Fitting a nanobody to a Sporolactobacillus GCN5 N-acetyltransferase

This site on the GCN5 N-acetyltransferase from Sporolactobacillus mixes exposed leucines and a tryptophan with charged and polar side chains. A binder has to cover the greasy groups while leaving the polar ones either a partner or access to water. All structures and binding outcomes here are computed, and none is measured.

Target sequence: MAVIRKITAADAVAFLQLKRALDHETYLMLFQQDELLTTAAQMNERLKKIEKLAHTALFAAERDGQMIGFTAAIGNEQKRISHRARIVTGVLKAWRRLGYGRLLLEKAENWAKENGIFRLELAVTANNRPGMLFYGTTGFQVEGTRKAAVVQDGEHVDEFYMAKLL

Starting nanobody: QVQLVESGGGLVQAGGSLRLSCAASGYTFNIRAMGWFRQAPGKEREGVAAMYLKTGRPLYADSVKGRFTISRDKGKNTVYLQMDSLKPEDTATYYCAALVRRKGKPAEFQWGQGTQVTVSS

The two are predicted to dock like this:
């Protein structure tokens, strides 16, 4: 049975295991931290802090009791930019193209609207065509190119800025 | 399905050095990273150092940067932890850990049995 739900501190182990798997598969779509040395206790503390943030939320996709994907909507406390949030979405390779990414994003969008956020934004690397197609088909539009924005396997890679107005 | 055997622990005076090793056997072709965690009595297990086996890229906890060095045998599933400038605070059971890829599932650590490191003042 598939479920889309909010991530809480109780999910620390499952979320770590998911992020470590995703970091290898789609590292360009994740938070920028390596979670390899992070313990369940440390992740539990991070999730407790996130639960208290008014402008940040994490959502999981579960299948048969396994966390197989997530999205994060990362907002801002600063008043002048509190209307926008950065989106990070990752789904394990074996579960892609089955609609989980869209369901996760829909959950995050509804949450964003309820919390005064109407601009969702992200960067996707130029070589991430599946990510580009996913965000394009869910209503994100390219706003520009960030040349040599990241290092990937020793090479500089461009990023596209993408955004969606809710 | 992965077995991890640690060695190299022992008793050492503050300022001294130890080298830990960890050999992986069994279904090792799915190992993505190997590293070391430690746990002192009454404390939670914490990460010390790890290495992605594909790239050789090391990661260190802030508390050990500049003192500990993780390395590996080229092309093999053995990692080493060179621990220099040891402090009493480094006293703990050190566990080897291997991050194992699972198709369609979240990745999971497999753990060794641990080796004791004791640093006397």
């Amino acid at each position: 049975m598939a479920v889309i739900r909010k991530i809480t501190a109780a999910d620390a182990v499952a979320f770590l295991q998911l992020k470590r798997a995703l970091d290898h598969e789609t590292y360009l779509m994740l938070f920028q931290q390596d979670e390899l040395l992070t313990t369940a206790a440390q992740m539990n503390e991070r999730l407790k802090k996130i639960e208290k943030l008014a402008h940040t939320a994490l959502f999981a996709a579960e299948r048969d009791g396994q966390m197989i994907g997530f999205t994060a909507a990362i907002g801002n406390e600063q008043k002048r930019i509190s209307h926008r949030a950065r989106i990070v979405t990752g789904v394990l390779k074996a579960w892609r193209r089955l609609g989980y990414g869209r369901l996760l994003l829909e959950k995050a969008e509804n949450w964003a609207k309820e919390n005064g956020i109407f601009r969702l934004e992200l960067a996707v690397t130029a070589n991430n065509r599946p990510g580009m197609l996913f965000y394009g088909t869910t209503g994100f539009q390219v706003e520009g190119t960030r040349k040599a924005a990241v290092v990937q396997d020793g090479e500089h890679v461009d990023e596209f800025y993408m955004a969606k107005l809710l | 399905q992965v077995q991890l055997v640690e060695s190299g622990g022992g008793l050492v005076q503050a300022g001294g050095s130890l080298r830990l090793s960890c050999a992986a056997s069994g279904y090792t072709f799915n190992i993505r990273a190997m590293g070391w965690f430690r746990q002192a009595p009454g404390k939670e297990r914490e990460g010390v150092a790890a290495m992605y086996l594909k790239t050789g890229r090391p990661l260190y906890a802030d508390s050990v940067k500049g003192r500990f060095t993780i390395s590996r045998d080229k092309g093999k599933n053995t990692v080493y932890l060179q621990m220099d400038s040891l402090k009493p605070e480094d006293t703990a059971t050190y566990y080897c850990a291997a991050l194992v890829r699972r198709k369609g599932k979240p990745a999971e650590f497999q753990w060794g049995q641990g080796t004791q490191v004791t640093v006397s003042s």

Residues are numbered sequentially along each chain, with no antibody numbering scheme. Every edit is in the binder, and each trial is compared with the baseline, the best design so far.

Trial 1. Does R102K+F109P impair binding to the target? Both positions are in CDR3, where R102 has no steady contact and F109 rests against target R20 and L36.

Result: Yes, predicted binding is impaired, and the baseline stays. The variant cannot be placed reliably on the target. Proline may lack the reach of phenylalanine or distort the loop, but neither edit is tested alone.

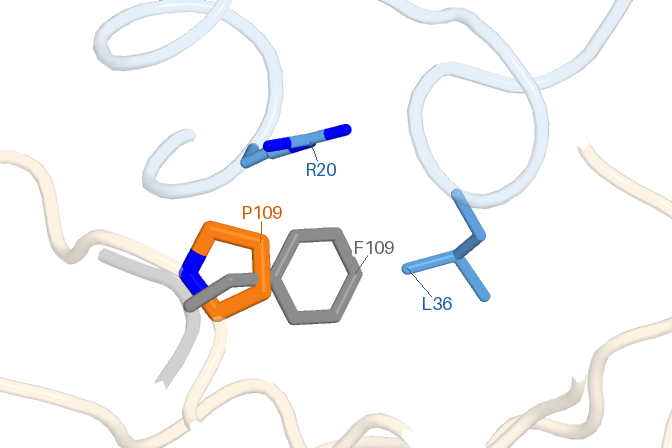
F109P is shown near target R20 and L36, with the old side chain gray, the new one orange and target residues blue. Here and below, any dashes link polar atoms that lie close in one sampled model; a bond that most other predictions lack is treated as absent in the text.

Trial 2. Rate R32E+A50I: helps, hurts, or neutral? In CDR1, R32 lies against target H24, while A50 in CDR2 meets target L36 and L37.

Result: It hurts predicted binding and is dropped. No dependable binding geometry emerges. A branched isoleucine may crowd the two leucines, though this trial cannot separate that from the charge reversal.

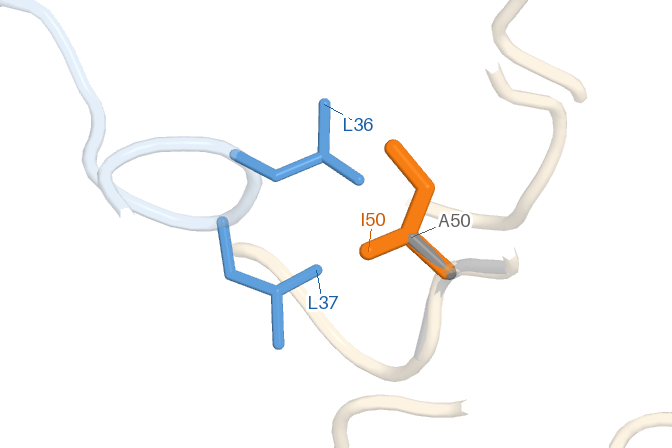
A50I is shown by target L36 and L37, with the variant laid onto the earlier design's pose.

Trial 3. Would A50M+A107P make a stronger or a weaker candidate? A50 touches target L36 and L37, and A107 in CDR3 touches target A21.

Result: Weaker, the prediction suggests, so both alanines stay. The variant's placement is uncertain. Methionine may be too long for its space, or proline may force an awkward bend in CDR3.

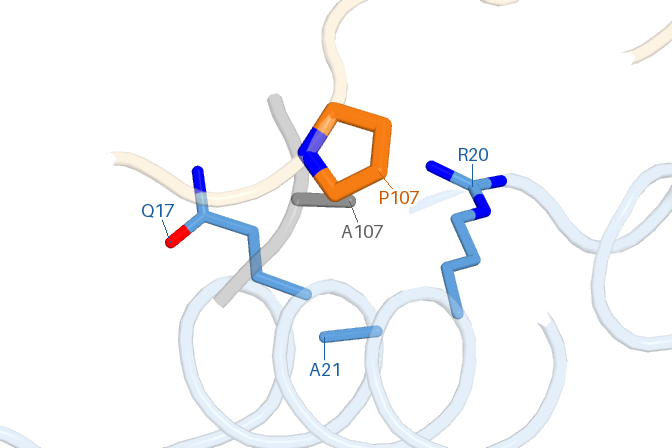
A107P is shown with target Q17, R20 and A21.

Trial 4. Does R32E alone impair binding? It swaps the positive side chain lying against target H24 for a negative one.

Result: No, it improves predicted binding and enters the baseline. E32 still touches target H24, while binder L99, G104 and A107 lose their contacts with target R20, W95 and A21, respectively. These contacts do not explain the gain. The outcome does point to A50I as the liability in trial 2.

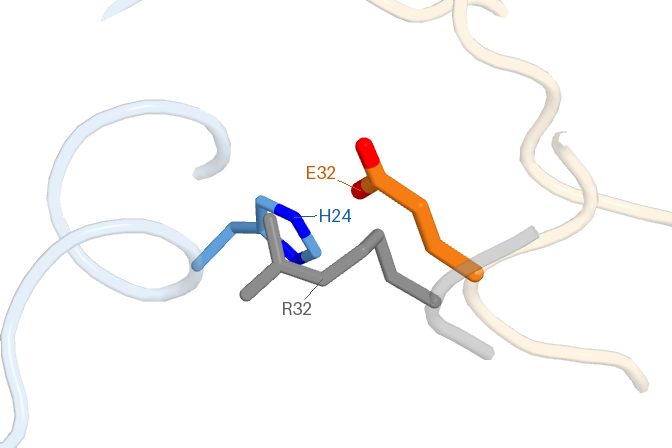
R32E is shown beside target H24.

Trial 5. Rate R57Y: helps, hurts, or neutral? R57 in CDR2 forms a salt bridge with target D34.

Result: It hurts predicted binding badly, and R57 stays. No trustworthy pose is found. Tyrosine can donate a hydrogen bond but offers the aspartate no positive charge, so the lost ion pair is the likely cause.

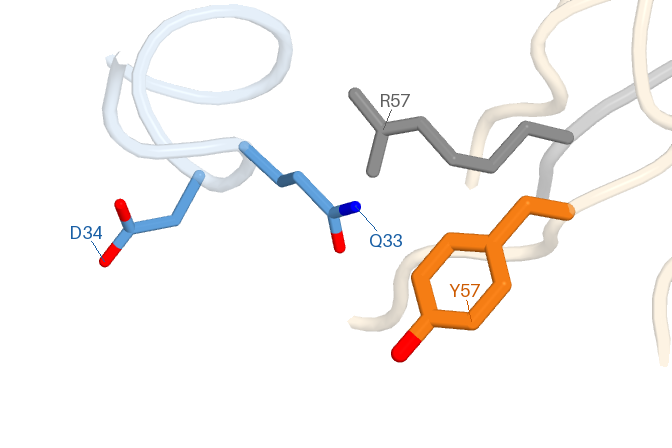
R57Y is shown with target Q33 and D34.

Trial 6. Would G104Y+K105R make a stronger or a weaker candidate? Neither CDR3 residue holds a steady contact with the target in the baseline.

Result: Stronger, by prediction, and both edits are carried forward. Y104 lies against target A94 and W95, with a backbone hydrogen bond to the latter, and R105 meets target Q66. Elsewhere, binder E32 gains a hydrogen bond to target H24, and binder L99 and P106 pick up target R20 and L18, respectively. The larger side chains plausibly cover more surface and steady the loop, but the credit belongs to the pair.

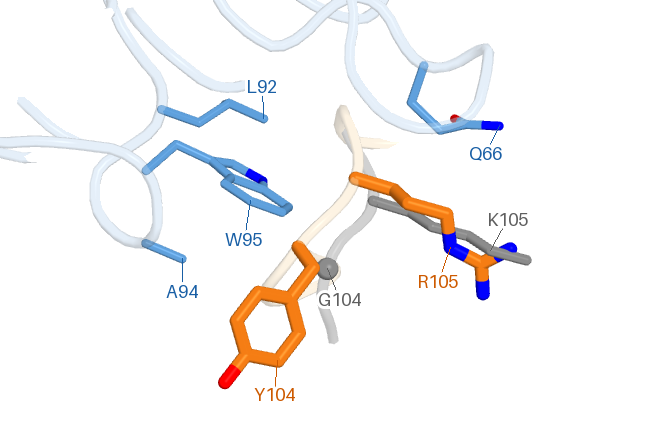
G104Y+K105R is shown with target Q66, L92, A94 and W95, the old binder laid onto the new pose.

Trial 7. Does A107T impair binding? In the baseline, A107 sits against A21 on a target helix.

Result: Yes, binding is predicted to suffer, so alanine remains. T107 keeps that contact, and binder E44 and E108 newly touch target A41 and Q17, respectively. The added contacts do not account for the decline. A branched, polar side chain may simply suit this close approach less well than a methyl group.

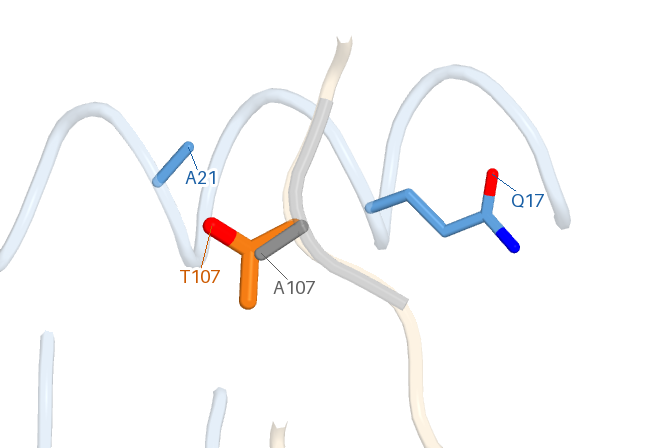
A107T is shown with target Q17 and A21.

Trial 8. Rate Y104V+F109Y: helps, hurts, or neutral? Y104 covers target A94 and W95, with a backbone hydrogen bond to the latter, while F109 touches target R20 and L36.

Result: It hurts modelled binding, and neither edit is kept. V104 trades the tyrosine's contacts for a backbone hydrogen bond to target Q66. Y109 stays on target R20 and hydrogen-bonds to the backbone of target L36. Binder Y52 and R57 lose their polar bonds to target D34, and binder P106 leaves target L92. Such scattered losses suggest that the pair shifts how the nanobody sits.

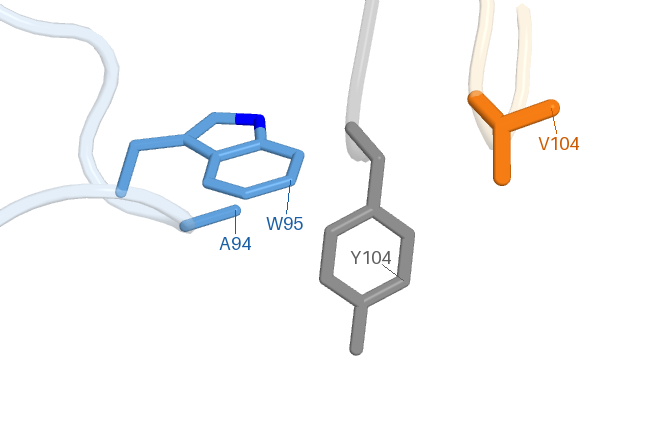
Y104V is shown with target A94 and W95.

Trial 9. Would E32R, which restores the starting residue, make a stronger or a weaker candidate? E32 now touches and hydrogen-bonds to target H24.

Result: Neither; predicted binding is about the same, and the baseline keeps E32. R32 only grazes target R20, A21 and D23, while binder A50 gains contact with target L37. Glutamate's earlier advantage apparently depends on context and fades once CDR3 has changed.

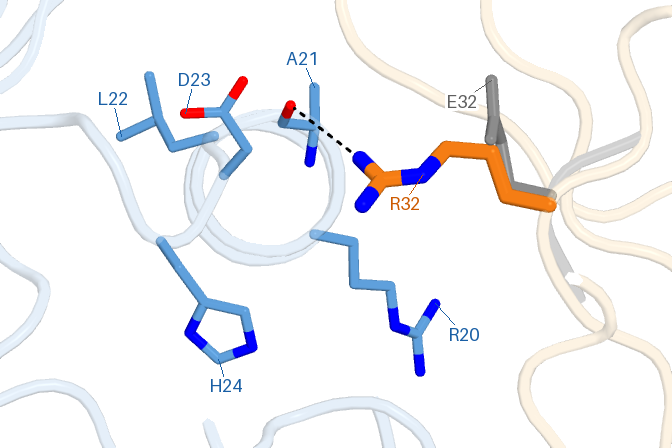
E32R is shown with target R20, A21, L22, D23 and H24.

Trial 10. Does E32T+P106I impair binding? E32 hydrogen-bonds to target H24, and P106 in CDR3 nestles among target Q17, L18 and L92.

Result: Yes, computed binding is impaired, and the baseline stands. T32 has no steady partner, and I106 retains only target Q17. Binder Y104 loses its backbone hydrogen bond to target W95, and binder R105 leaves target Q66. Proline's ring may shape the loop for its neighbours, although E32T could contribute to the loss.

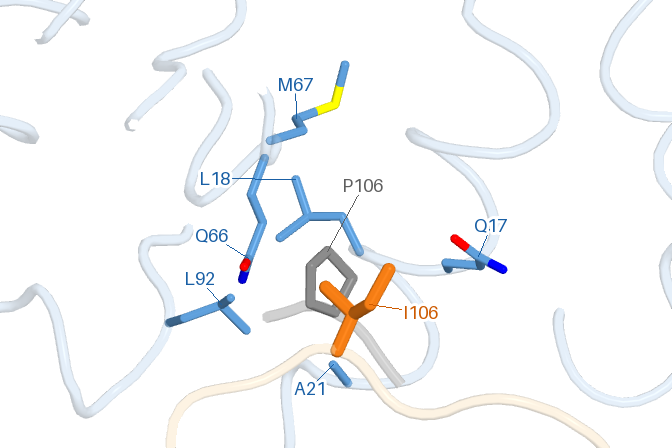
P106I is shown with target Q17, L18, A21, Q66, M67 and L92.

Trial 11. Rate R101F+A107L: helps, hurts, or neutral? In CDR3, R101 just brushes target H24, and A107 rests on target A21.

Result: It hurts predicted binding severely and is discarded. The complex has no reliable arrangement. Leucine may be too bulky against the helix, which would agree with the threonine result, but replacing a charged arginine with phenylalanine may also matter.

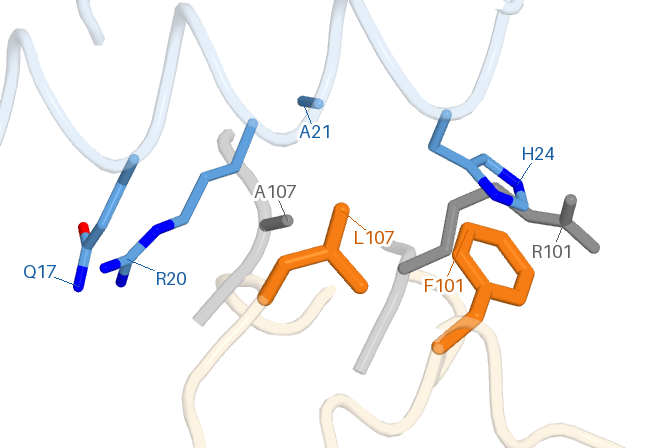
R101F+A107L is shown with target Q17, R20, A21 and H24.

Trial 12. Would R102E+K103I make a stronger or a weaker candidate? These CDR3 residues make only glancing contact, R102 with target Q17 and K103 with target A94.

Result: Much weaker, as modelled, and the baseline is unchanged. No convincing pose appears, and the faint original contacts do not explain so large a drop. Replacing two positive charges with an acid and a hydrophobic residue may alter the loop's shape or electrostatics.

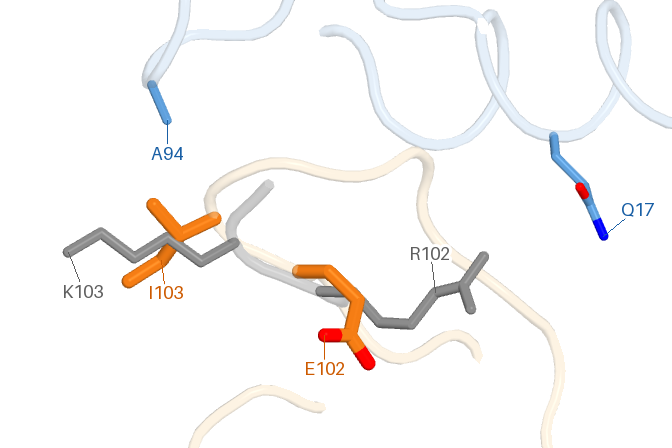
R102E+K103I is shown with target Q17 and A94.

Trial 13. Does A50L impair binding? The methyl group of A50 lies against target L36.

Result: Yes, predicted binding is greatly impaired, so A50 stays. The nanobody finds no dependable seat. Together with the isoleucine and methionine variants, this single edit suggests that the target's leucines need the room that alanine leaves.

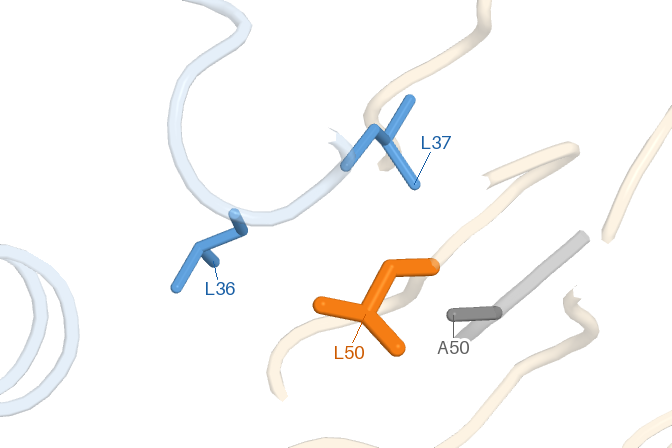
A50L is shown with target L36 and L37.

Trial 14. Rate E32S+F109M: helps, hurts, or neutral? E32 touches and hydrogen-bonds to target H24, and F109 spans target R20 and L36.

Result: It helps predicted binding, and both edits join the baseline. S32 only skims target H24, while M109 keeps target R20 but gives up target L36. The contacts offer no clear reason for the gain. Flexible methionine may fit better along the arginine, but neither edit can be credited alone.

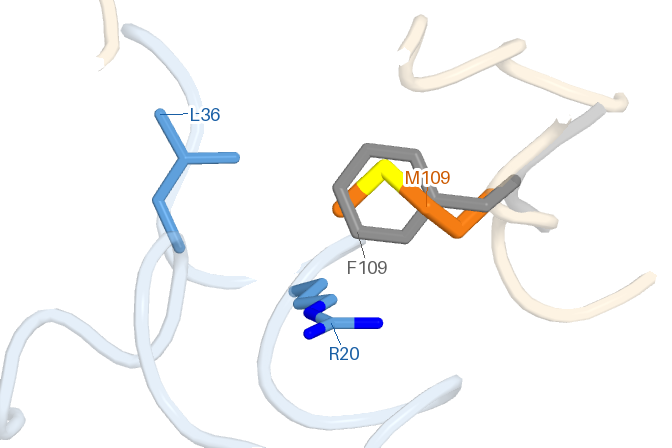
F109M is shown with target R20 and L36.

Trial 15. Would A33S+L99I make a stronger or a weaker candidate? A33 in CDR1 touches target L36, and L99 in CDR3 touches target R20 and L36.

Result: Weaker, by prediction, so neither edit is adopted. S33 still meets target L36, I99 keeps only target R20, and binder Y52 no longer packs against target D34. A hydroxyl beside the leucine, isoleucine's different branching, or both may loosen this nonpolar cluster.

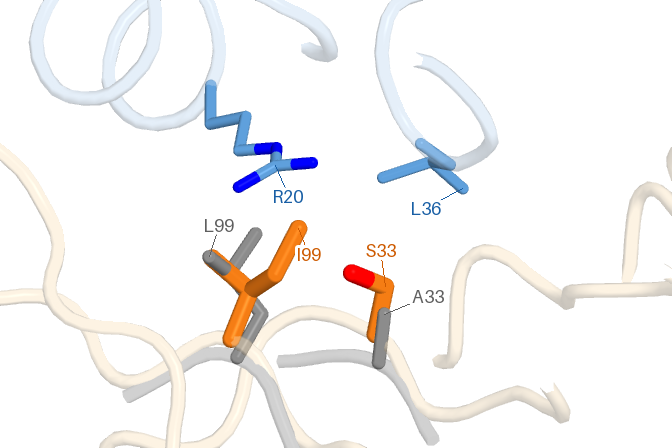
A33S+L99I is shown with target R20 and L36.

The best design overall comes from trial 14 and carries R32S+G104Y+K105R+F109M relative to the start. It is predicted to bind far better than the starting nanobody, with moderate confidence in the modelled interface.

Final sequence: QVQLVESGGGLVQAGGSLRLSCAASGYTFNISAMGWFRQAPGKEREGVAAMYLKTGRPLYADSVKGRFTISRDKGKNTVYLQMDSLKPEDTATYYCAALVRRKYRPAEMQWGQGTQVTVSS

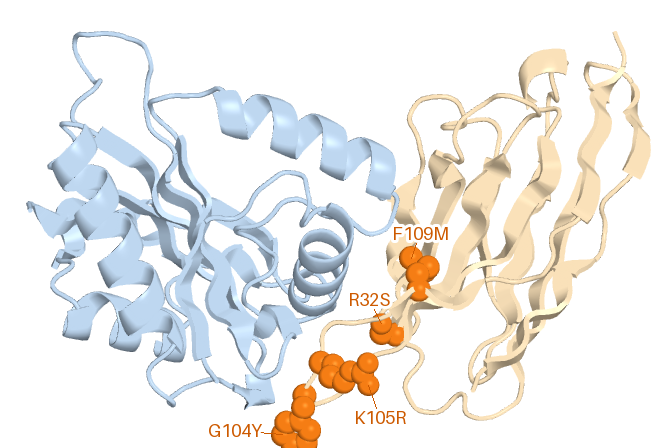
The final complex is shown with the target pale blue, the binder pale orange and side chains that differ from the start as orange spheres.

The predictions favor a binder that cradles target L36 and L37 in a nonpolar surface, with small A33 and A50 among the larger F37, Y52, L59 and L99. Next to it, target D34 is best served by a positive charge at binder position 57, supported by a hydrogen bond from binder Y52.

In CDR3, they favor aromatic Y104 against target A94 and W95, together with R105 against target Q66. Binder P106 fits among target Q17, L18, Q66 and L92, and small binder A107 sits on target A21 while forming a backbone hydrogen bond with target Q17. Methionine at binder position 109 suits target R20, at least alongside serine at binder position 32, where no particular charge is consistently preferred.

The changes to avoid are extra bulk at binder positions 50 and 107 and loss of the R57 salt bridge. Paired edits also argue for caution in removing P106, adding prolines to CDR3 or stripping the positive charges from binder positions 101 to 103, even though those charged residues hardly touch the target.